Nanobody variants against a DUF3077 domain-containing protein

The target is a DUF3077 domain-containing protein from Gammaproteobacteria, and the sequence used here may be one domain of it. The binding site combines a largely nonpolar helical surface, dotted with polar side chains, and a proline-rich loop near the N-terminus.

Target sequence: MKKIVPDPPDSFPIPYISIIADLSLEDAKAHAAALMDSLSGTIELYLSTGAEDQRNVLLDNMGILTELLRALFGHMSTLERVHE

Starting nanobody (VHH) sequence: EVQLVESGGGVVQPGRSLRLSCAASGFTFSSYNMHWVRQAPGKGLEWIGNIFPNGLLFYNPSLKSLVTISRDDSTNTLYLQMNSLRAEDTAIYYCARQVGPKLSYASLYWGKGTLVTVSS

Predicted structure:
């Protein structure tokens, strides 16, 4: 059980999607590159770590990074269609 | 036991800067995505930003020009630098550790919070 000081509503996503929507195409590409580098580094650390608890945390991080990359590429696709 | 203890809050004049600290213990700090979140009196939660283990940063666009998040993995400390503080920045500021792969407030392990009051 996580300790939660305020009671959260049933569903309250952190607003990464609104952050991505504000990015220009050039900025989105830069963020995508940074996210890819972070994912690559997380994979390297996963492969070098023997402790199961650390490996699970790294898998969680990979999941987060993958979700952000998917959203970012979707945003870039939208921008390219609008500017055609 | 996982602990997140924020410090550096207090009463501060408008226009001033303030740096909050979050001391982490009981887990491998360097492996976790860490967040800052605030809650103004009578308002909902407002996400400030996060910092991944490799230093990659994301910020709430409405706060991006006013805040800087950093981490020091050698001292297990997360920082929030706030500049040009305004009365609307009065809030309880929480340090939070990401738990699991979901990007939601319910997936955070929360610190105790530190109160920042911006007042003349």
């Amino acid at each position: 059980m996580k300790k939660i000081v305020p009671d959260p509503p049933d569903s309250f996503p952190i607003p990464y999607i609104s952050i991505i929507a504000d990015l220009s195409l050039e900025d989105a590409k830069a963020h995508a590159a940074a996210l890819m580098d972070s994912l690559s580094g997380t994979i390297e650390l996963y492969l070098s770590t023997g402790a199961e608890d650390q490996r699970n945390v790294l898998l969680d991080n990979m999941g987060i990074l993958t979700e952000l990359l998917r959203a970012l590429f979707g945003h870039m696709s939208t921008l390219e269609r609008v500017h055609e | 036991e996982v602990q997140l203890v924020e410090s550096g809050g207090g009463v501060v004049q408008p226009g001033r800067s303030l740096r909050l600290s979050c001391a982490a213990s009981g887990f491998t700090f360097s492996s976790y995505n860490m967040h800052w979140v605030r809650q103004a009196p009578g308002k909902g939660l407002e996400w400030i930003g996060n910092i991944f283990p490799n230093g990659l940063l994301f910020y709430n666009p409405s706060l991006k020009s006013l805040v800087t998040i950093s981490r020091d993995d050698s001292t297990n400390t997360l920082y929030l630098q706030m500049n040009s503080l305004r009365a609307e920045d009065t809030a309880i500021y929480y340090c939070a550790r990401q738990v699991g792969p979901k990007l939601s407030y319910a997936s955070l392990y929360w610190g105790k919070g530190t109160l920042v009051t911006v007042s003349s």

All structures and binding effects here come from calculation and would need testing in the laboratory. Residues are numbered sequentially along each chain, not by an antibody scheme. Every mutation is in the binder, and each variant is made from and compared with the reference, the best design up to that point.

1. Q: What do Leu103Asp and Ser104Gly in CDR3 do? A: Predicted binding is about unchanged, and the starting design remains the reference. Asp103 gives up leucine's packing against target Tyr16, Ile64 and Leu68 and sits near the like charge of target Glu67. The binder shifts, however, and Gly104 takes over the backbone hydrogen bond to target Ile14, which may help offset the loss.

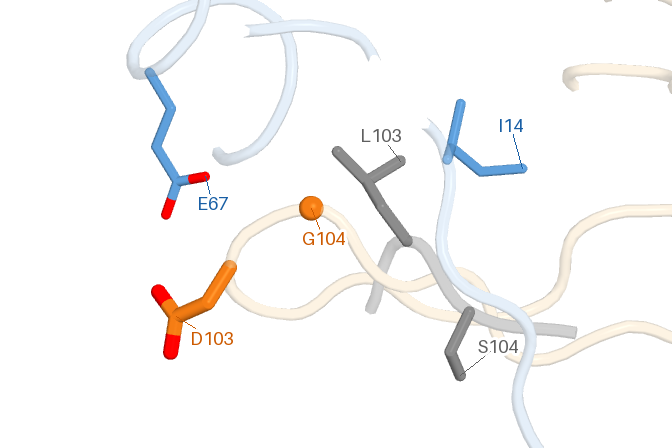
Leu103Asp and Ser104Gly near target Ile14 and Glu67, with old side chains overlaid in gray, new ones in orange and target residues in blue. Only one of the repeated predictions is pictured each time, with dashes for its possible hydrogen bonds; the discussion ignores those that don't recur across predictions.

2. Q: How does Phe52Thr in CDR2 fare with Pro101Ser and Tyr105Met in CDR3? A: The calculation disfavors this variant. It cannot be placed reliably, so its contacts are unknown. In the reference, Phe52 covers target Ile64, Leu65 and Leu68, a nonpolar patch that small, polar threonine would probably cover poorly, but the other mutations may contribute.

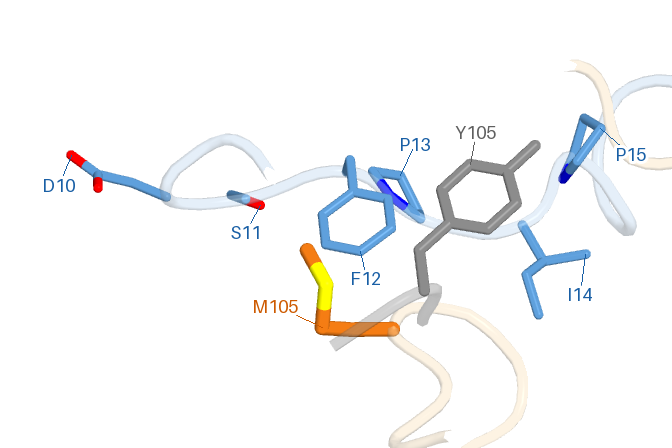
Tyr105Met, laid onto the reference pose, beside target residues Asp10 to Pro15.

3. Q: What follows from Leu56Arg in CDR2 with Pro101Gln and Ser107Glu in CDR3? A: The variant is predicted to bind more weakly. Again, no dependable pose emerges. Leu56 had rested against target Ala34 and Leu35, where a charged arginine is plausibly a poor match, although its effect cannot be separated from the others.

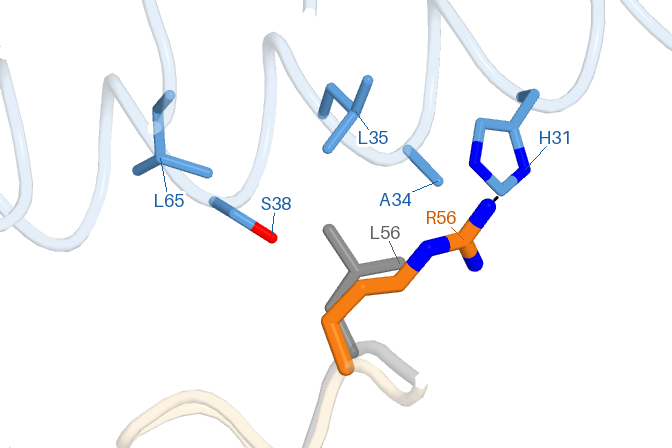
Leu56Arg with target His31, Ala34, Leu35, Ser38 and Leu65.

4. Q: What is the effect of Ser31Ile in CDR1 with Tyr105Leu in CDR3? A: The variant is predicted to bind much more tightly and becomes the reference. Ile31 keeps serine's backbone hydrogen bond to target Asn61 and adds packing against target Gln54, Val57 and Leu58, while binder Thr28 gains a hydrogen bond to that glutamine. Leu105 lies along target Ser11, Phe12 and Pro13, though CDR3 loses two backbone hydrogen bonds to this loop. Burial of nonpolar surface by isoleucine is a likely contributor, but neither mutation is tested alone.

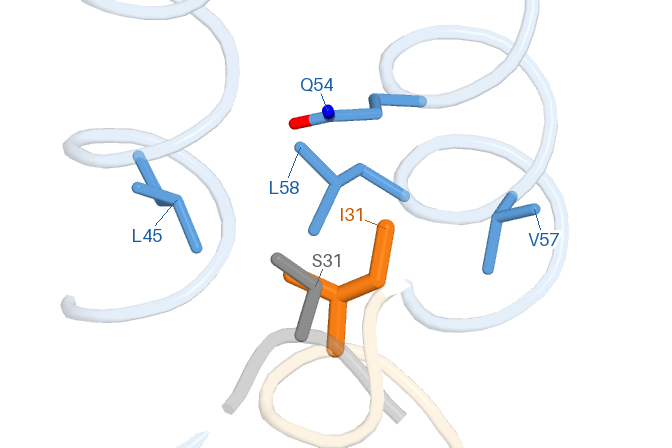
Ser31Ile with target Leu45, Gln54, Val57 and Leu58.

5. Q: How do Leu105Thr and Tyr109Phe in CDR3 compare? A: The calculation has no clear preference, so the reference stands. Thr105 hydrogen bonds to the backbone of target Phe12 but loses leucine's packing on the residues either side, possibly an even trade. Position 109 makes little contact before or after.

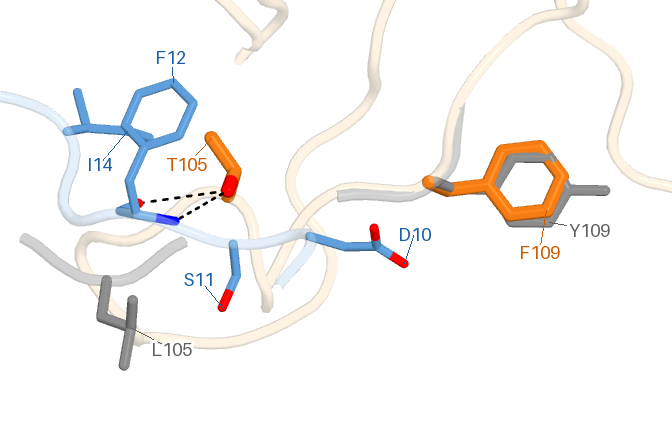
Leu105Thr and Tyr109Phe, old binder overlaid, with target Asp10, Ser11, Phe12 and Ile14.

6. Q: What happens with Asn54Phe in CDR2 and Pro101Asn in CDR3? A: The pair is predicted to stabilize the complex, and both are carried forward. Asn54 only grazed the target helix, whereas Phe54 settles against target Gly41. Glycine has no side chain, so it may leave room for a flat ring. Position 101 still touches target Asp60, and CDR3 regains its backbone hydrogen bonds to target Phe12 and Ile14, so the credit may be shared.

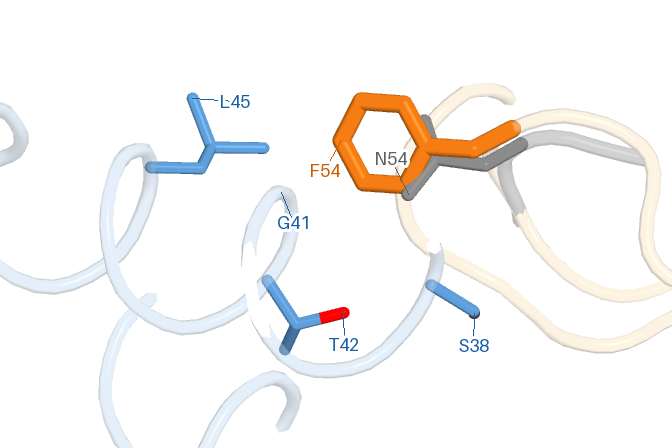
Asn54Phe with target Ser38, Gly41, Thr42 and Leu45.

7. Q: What do Tyr59Trp in CDR2 and Leu105Val in CDR3 do? A: Predicted binding stays about level, and neither is kept. Either ring at position 59 only brushes target Ile19. The shorter Val105 touches target Ser11 in place of Phe12 and Ile14, but binder Val37 and His35 pick up those two residues, perhaps compensating.

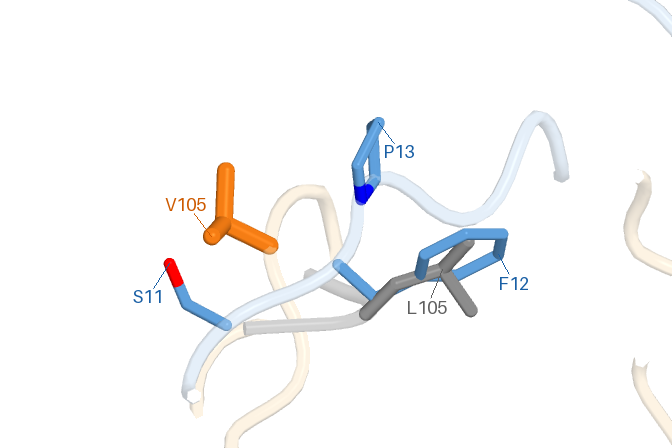
Leu105Val, old binder overlaid, with target Ser11, Phe12 and Pro13.

8. Q: How do Asn33Val, Phe58Leu and Asn101Pro, one in each CDR, fare together? A: The calculation favors them, and this variant becomes the reference. Val33 has little contact, Leu58 loses phenylalanine's packing against target Tyr16 and Leu68, and the restored Pro101 meets target Asp60 as asparagine did. Binder Leu45 gains contact with target Pro9, while binder Asn50 loses its hydrogen bond to target Tyr16. These contacts do not explain the gain.

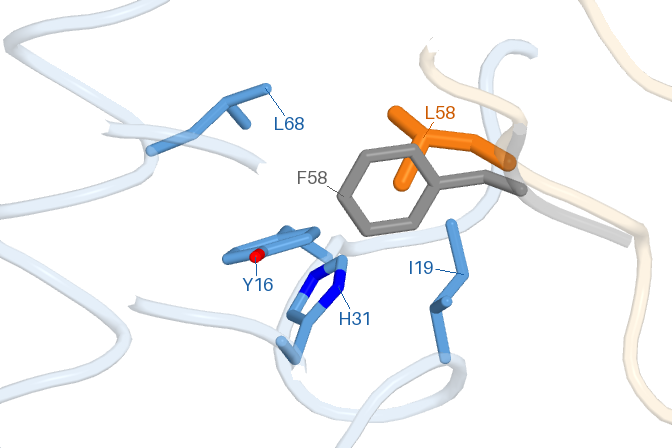
Phe58Leu with target Tyr16, Ile19, His31 and Leu68.

9. Q: What comes of Pro101Asn and Ser104Met in CDR3? A: The predicted stability of the complex is essentially the same, and the reference is retained. Both residues at position 101 touch target Asp60. Met104, like serine, only skims the target loop, so its extra length appears to go unused.

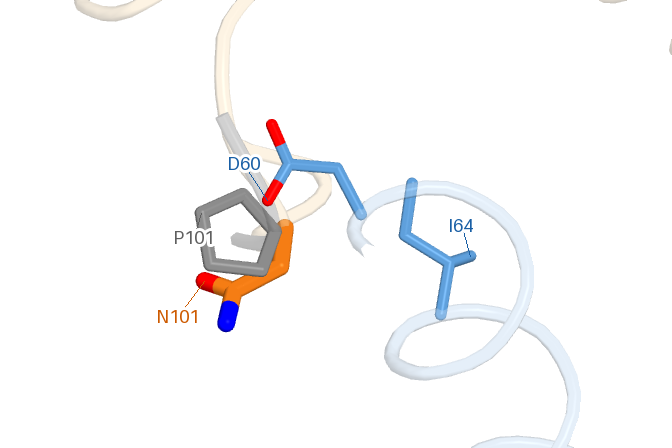
Pro101Asn with target Asp60 and Ile64.

10. Q: What is the effect of Ile31Pro in CDR1 with Phe54Ala in CDR2? A: They are predicted to destabilize the complex and are dropped. Pro31 keeps isoleucine's contacts, although binder Thr28 loses its hydrogen bond to target Gln54. Ala54 no longer reaches target Gly41 and Leu45, both covered by phenylalanine in the reference. Either loss could matter.

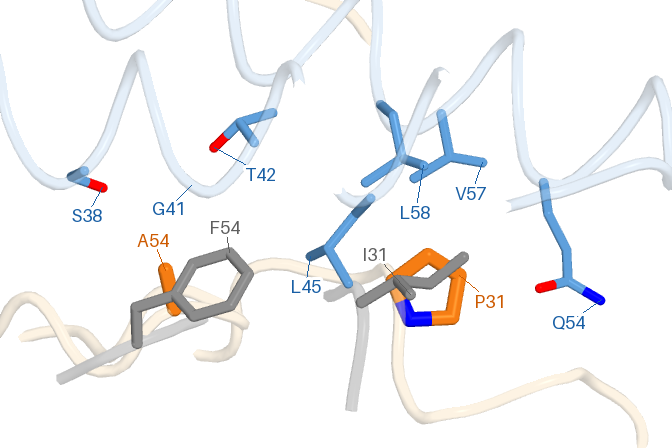
Ile31Pro and Phe54Ala with target Gly41, Leu45, Gln54, Val57 and Leu58.

11. Q: How does Phe54Gln in CDR2 fare with Gln98Trp and Leu105Met in CDR3? A: This variant is predicted to bind far more weakly. Gln54 touches target Ser38 and Gly41 but misses target Leu45. Trp98 meets target Phe12 instead of Ile64, and Met105 loses leucine's hold on target Pro8, Pro9 and Phe12. The binder shifts, possibly to accommodate the bulky tryptophan, but no single mutation can be blamed.

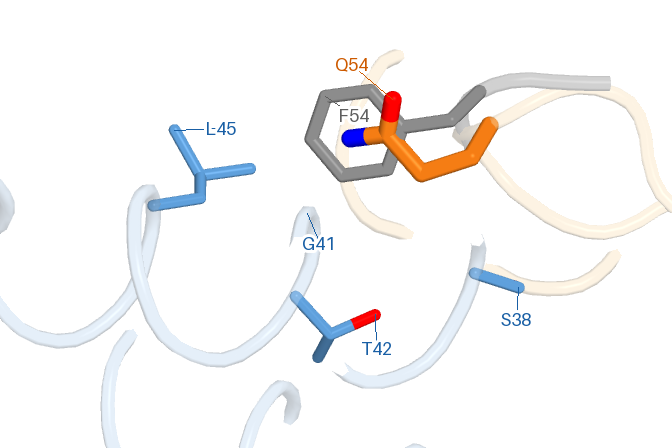
Phe54Gln with target Ser38, Gly41, Thr42 and Leu45.

12. Q: What happens with Ile31His in CDR1 and Leu108Glu in CDR3? A: The pair is disfavored by the calculation. His31 hydrogen bonds to target Gln54 and reaches target Leu45, but it leaves target Val57, and binder Thr28 loses its hydrogen bond. Glu108 gives up leucine's contact with target Phe12. Polar side chains may be poor substitutes beside these nonpolar partners.

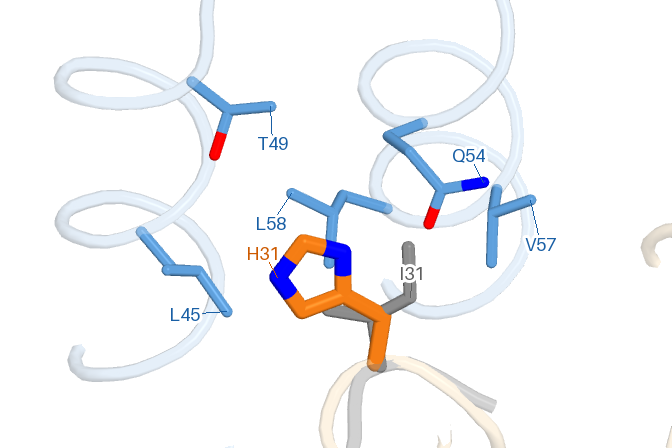
Ile31His with target Leu45, Thr49, Gln54, Val57 and Leu58.

13. Q: What do Leu56Thr in CDR2 and Leu105Trp in CDR3 do? A: Weaker binding is predicted, so the reference holds. Thr56 scarcely reaches target Ala34, Leu35 and Ser38, all of which leucine packed against. Trp105 keeps the existing loop contacts and adds target Pro13. Lost packing at position 56 seems the likelier cause, though the large ring could carry its own cost.

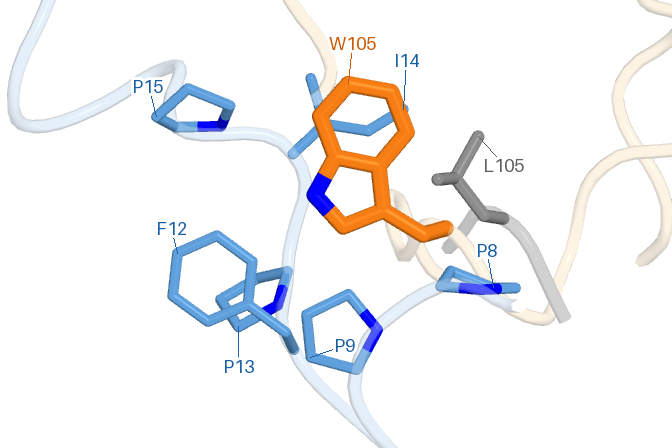
Leu105Trp with target Pro8, Pro9, Phe12 and Pro13.

14. Q: How do Leu103Pro and Leu105Arg in CDR3 compare? A: The complex is predicted to be destabilized. In a shifted pose, Pro103 keeps target Ile64 and exchanges target Pro13 for Tyr16, Glu67 and Leu68. Arg105 touches only target Ser11, leaving target Pro8, Pro9 and Phe12. Charge may suit that nonpolar cluster poorly, and proline may also constrain the CDR3 backbone.

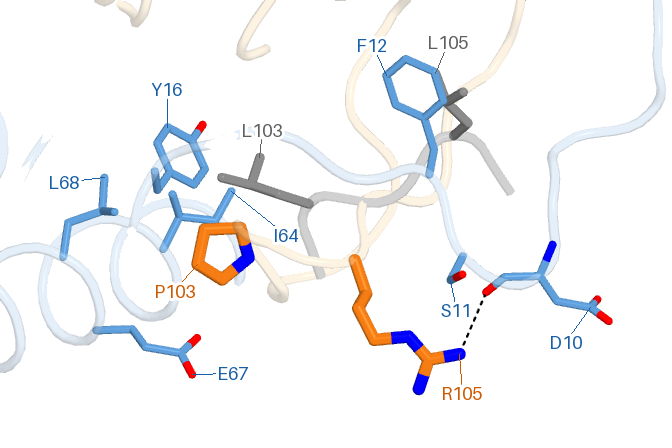
Leu103Pro and Leu105Arg with target Ser11, Phe12, Tyr16, Ile64, Glu67 and Leu68.

15. Q: What follows from Gln98Ile and Pro101Asn in CDR3? A: The calculation disfavors the variant. The binder moves, position 98 loses target Ile64, and position 101 loses target Asp60. Because Asn101 is tolerated in variants 6 and 9, suspicion falls on Ile98, whose branched shape may not fit where glutamine does.

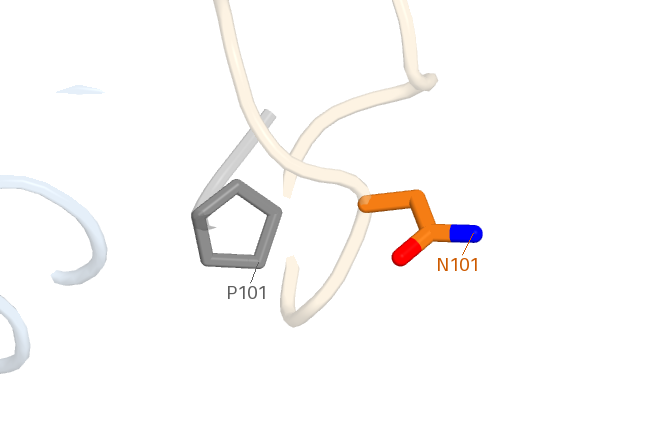
Pro101Asn, old binder overlaid, with no target residue close enough to be drawn.

16. Q: What is the effect of Phe54Met in CDR2 with Gln98Phe in CDR3? A: They are predicted to destabilize the complex greatly. Met54 keeps target Gly41 but trades target Leu45 for Ser38. Phe98 contacts target Phe12 and Ile14 instead of Ile64, and as the pose shifts, binder Pro101 and Leu103 lose their helix contacts. Together with variants 11 and 15, this suggests that large hydrophobic residues at position 98 disturb how CDR3 sits.

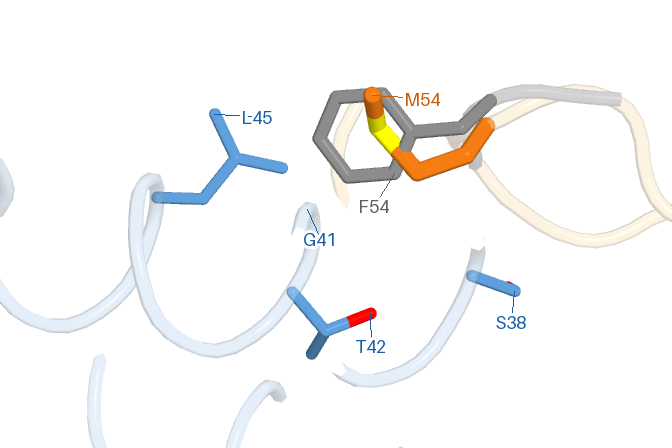
Phe54Met with target Ser38, Gly41, Thr42 and Leu45.

17. Q: What happens with Tyr32Phe in CDR1 and Ser104Phe in CDR3? A: The calculation rates the variant about equal to the reference, which stays. Phe32 meets target Val57 as tyrosine did, suggesting that the hydroxyl is dispensable. Phe104 adds packing against target Ser11 and Pro13, while binder Leu45 loses target Pro9, with no evident net benefit.

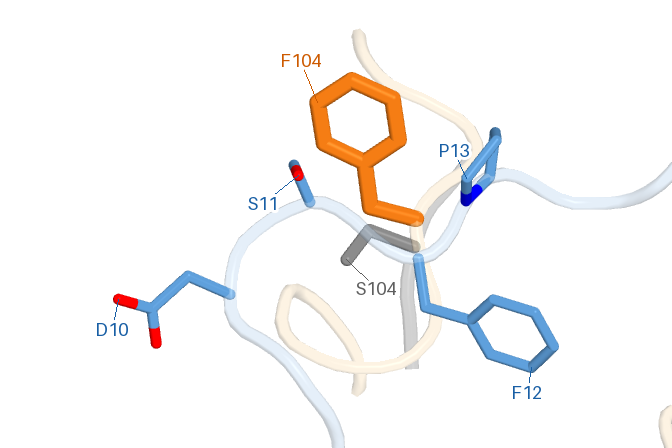
Ser104Phe with target Asp10, Ser11, Phe12 and Pro13.

18. Q: How do Leu103Asp and Leu108Arg in CDR3 fare? A: The variant is predicted to bind more weakly. Asp103 exchanges packing on target Pro13 and Ile64 for contact with target Tyr16 and a backbone hydrogen bond to target Ile14. Arg108 loses target Phe12. Since Asp103 is tolerated in variant 1, albeit in another background, and Glu108 loses the same contact in variant 12, charge at position 108 is the stronger suspect.

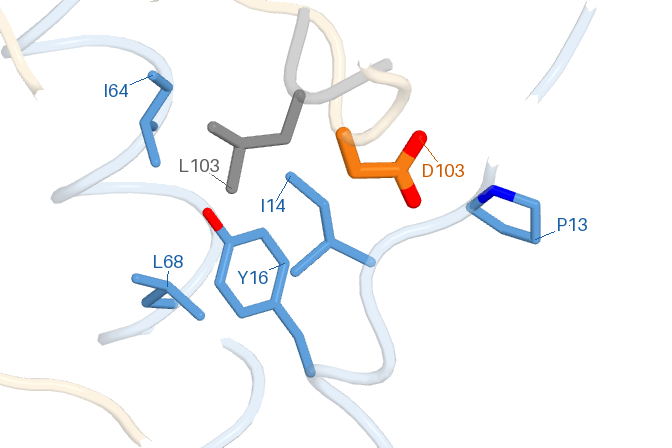
Leu103Asp with target Pro13, Ile14, Tyr16, Ile64 and Leu68.

19. Q: What do Leu103Tyr and Ser107Val in CDR3 do? A: Predicted binding is little changed, and neither is adopted. Tyr103 keeps target Ile64 and swaps target Pro13 for Ile14 and Leu68, so its ring appears to substitute adequately for leucine. Position 107 makes no lasting contact with either side chain.

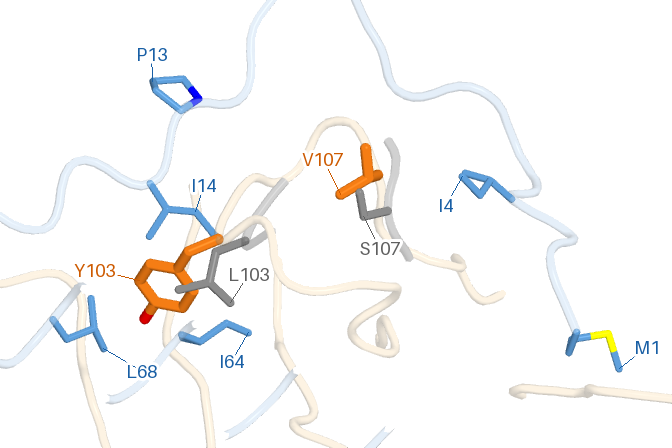
Leu103Tyr and Ser107Val with target Pro13, Ile14, Ile64 and Leu68.

The best design overall is variant 8, which has a confidently modelled interface and is predicted to bind much more tightly than the start. It carries Ser31Ile, Asn33Val, Asn54Phe, Phe58Leu and Tyr105Leu, with position 101 back at proline.

Final sequence: EVQLVESGGGVVQPGRSLRLSCAASGFTFSIYVMHWVRQAPGKGLEWIGNIFPFGLLLYNPSLKSLVTISRDDSTNTLYLQMNSLRAEDTAIYYCARQVGPKLSLASLYWGKGTLVTVSS

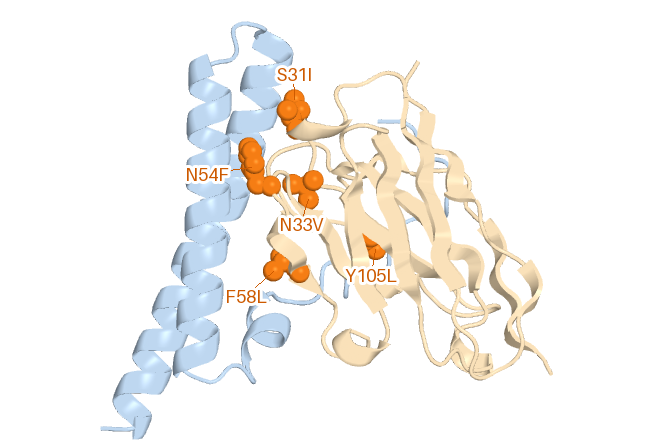
The whole final complex, with the target in pale blue, the binder in pale orange and side chains that differ from the start as orange spheres.

Against this target, the predictions favor nonpolar packing on both the helices and the N-terminal loop. On the helices, they favor branched Ile31 against target Gln54, Val57 and Leu58, aromatic Phe54 over target Gly41 and Leu45, Phe52 on target Ile64 and Leu65, and Leu56 against target Ala34 and Leu35. Hydrogen bonds to target Gln54 and Asn61 accompany this packing. On the loop, they favor Leu105 and Leu108 around target Phe12, supported by binder framework residues Leu45 and Trp47, although threonine and valine are tolerated at position 105.

More hydrophobicity is not favored everywhere: every variant that replaces binder Gln98 with a hydrophobic residue shifts the pose and is disfavored. The predictions also argue against charge at binder positions 56, 105 and 108, and against small side chains at 52, 54 and 56, while positions 103 and 104 are more permissive. Because every variant combines mutations, each of these preferences remains an inference.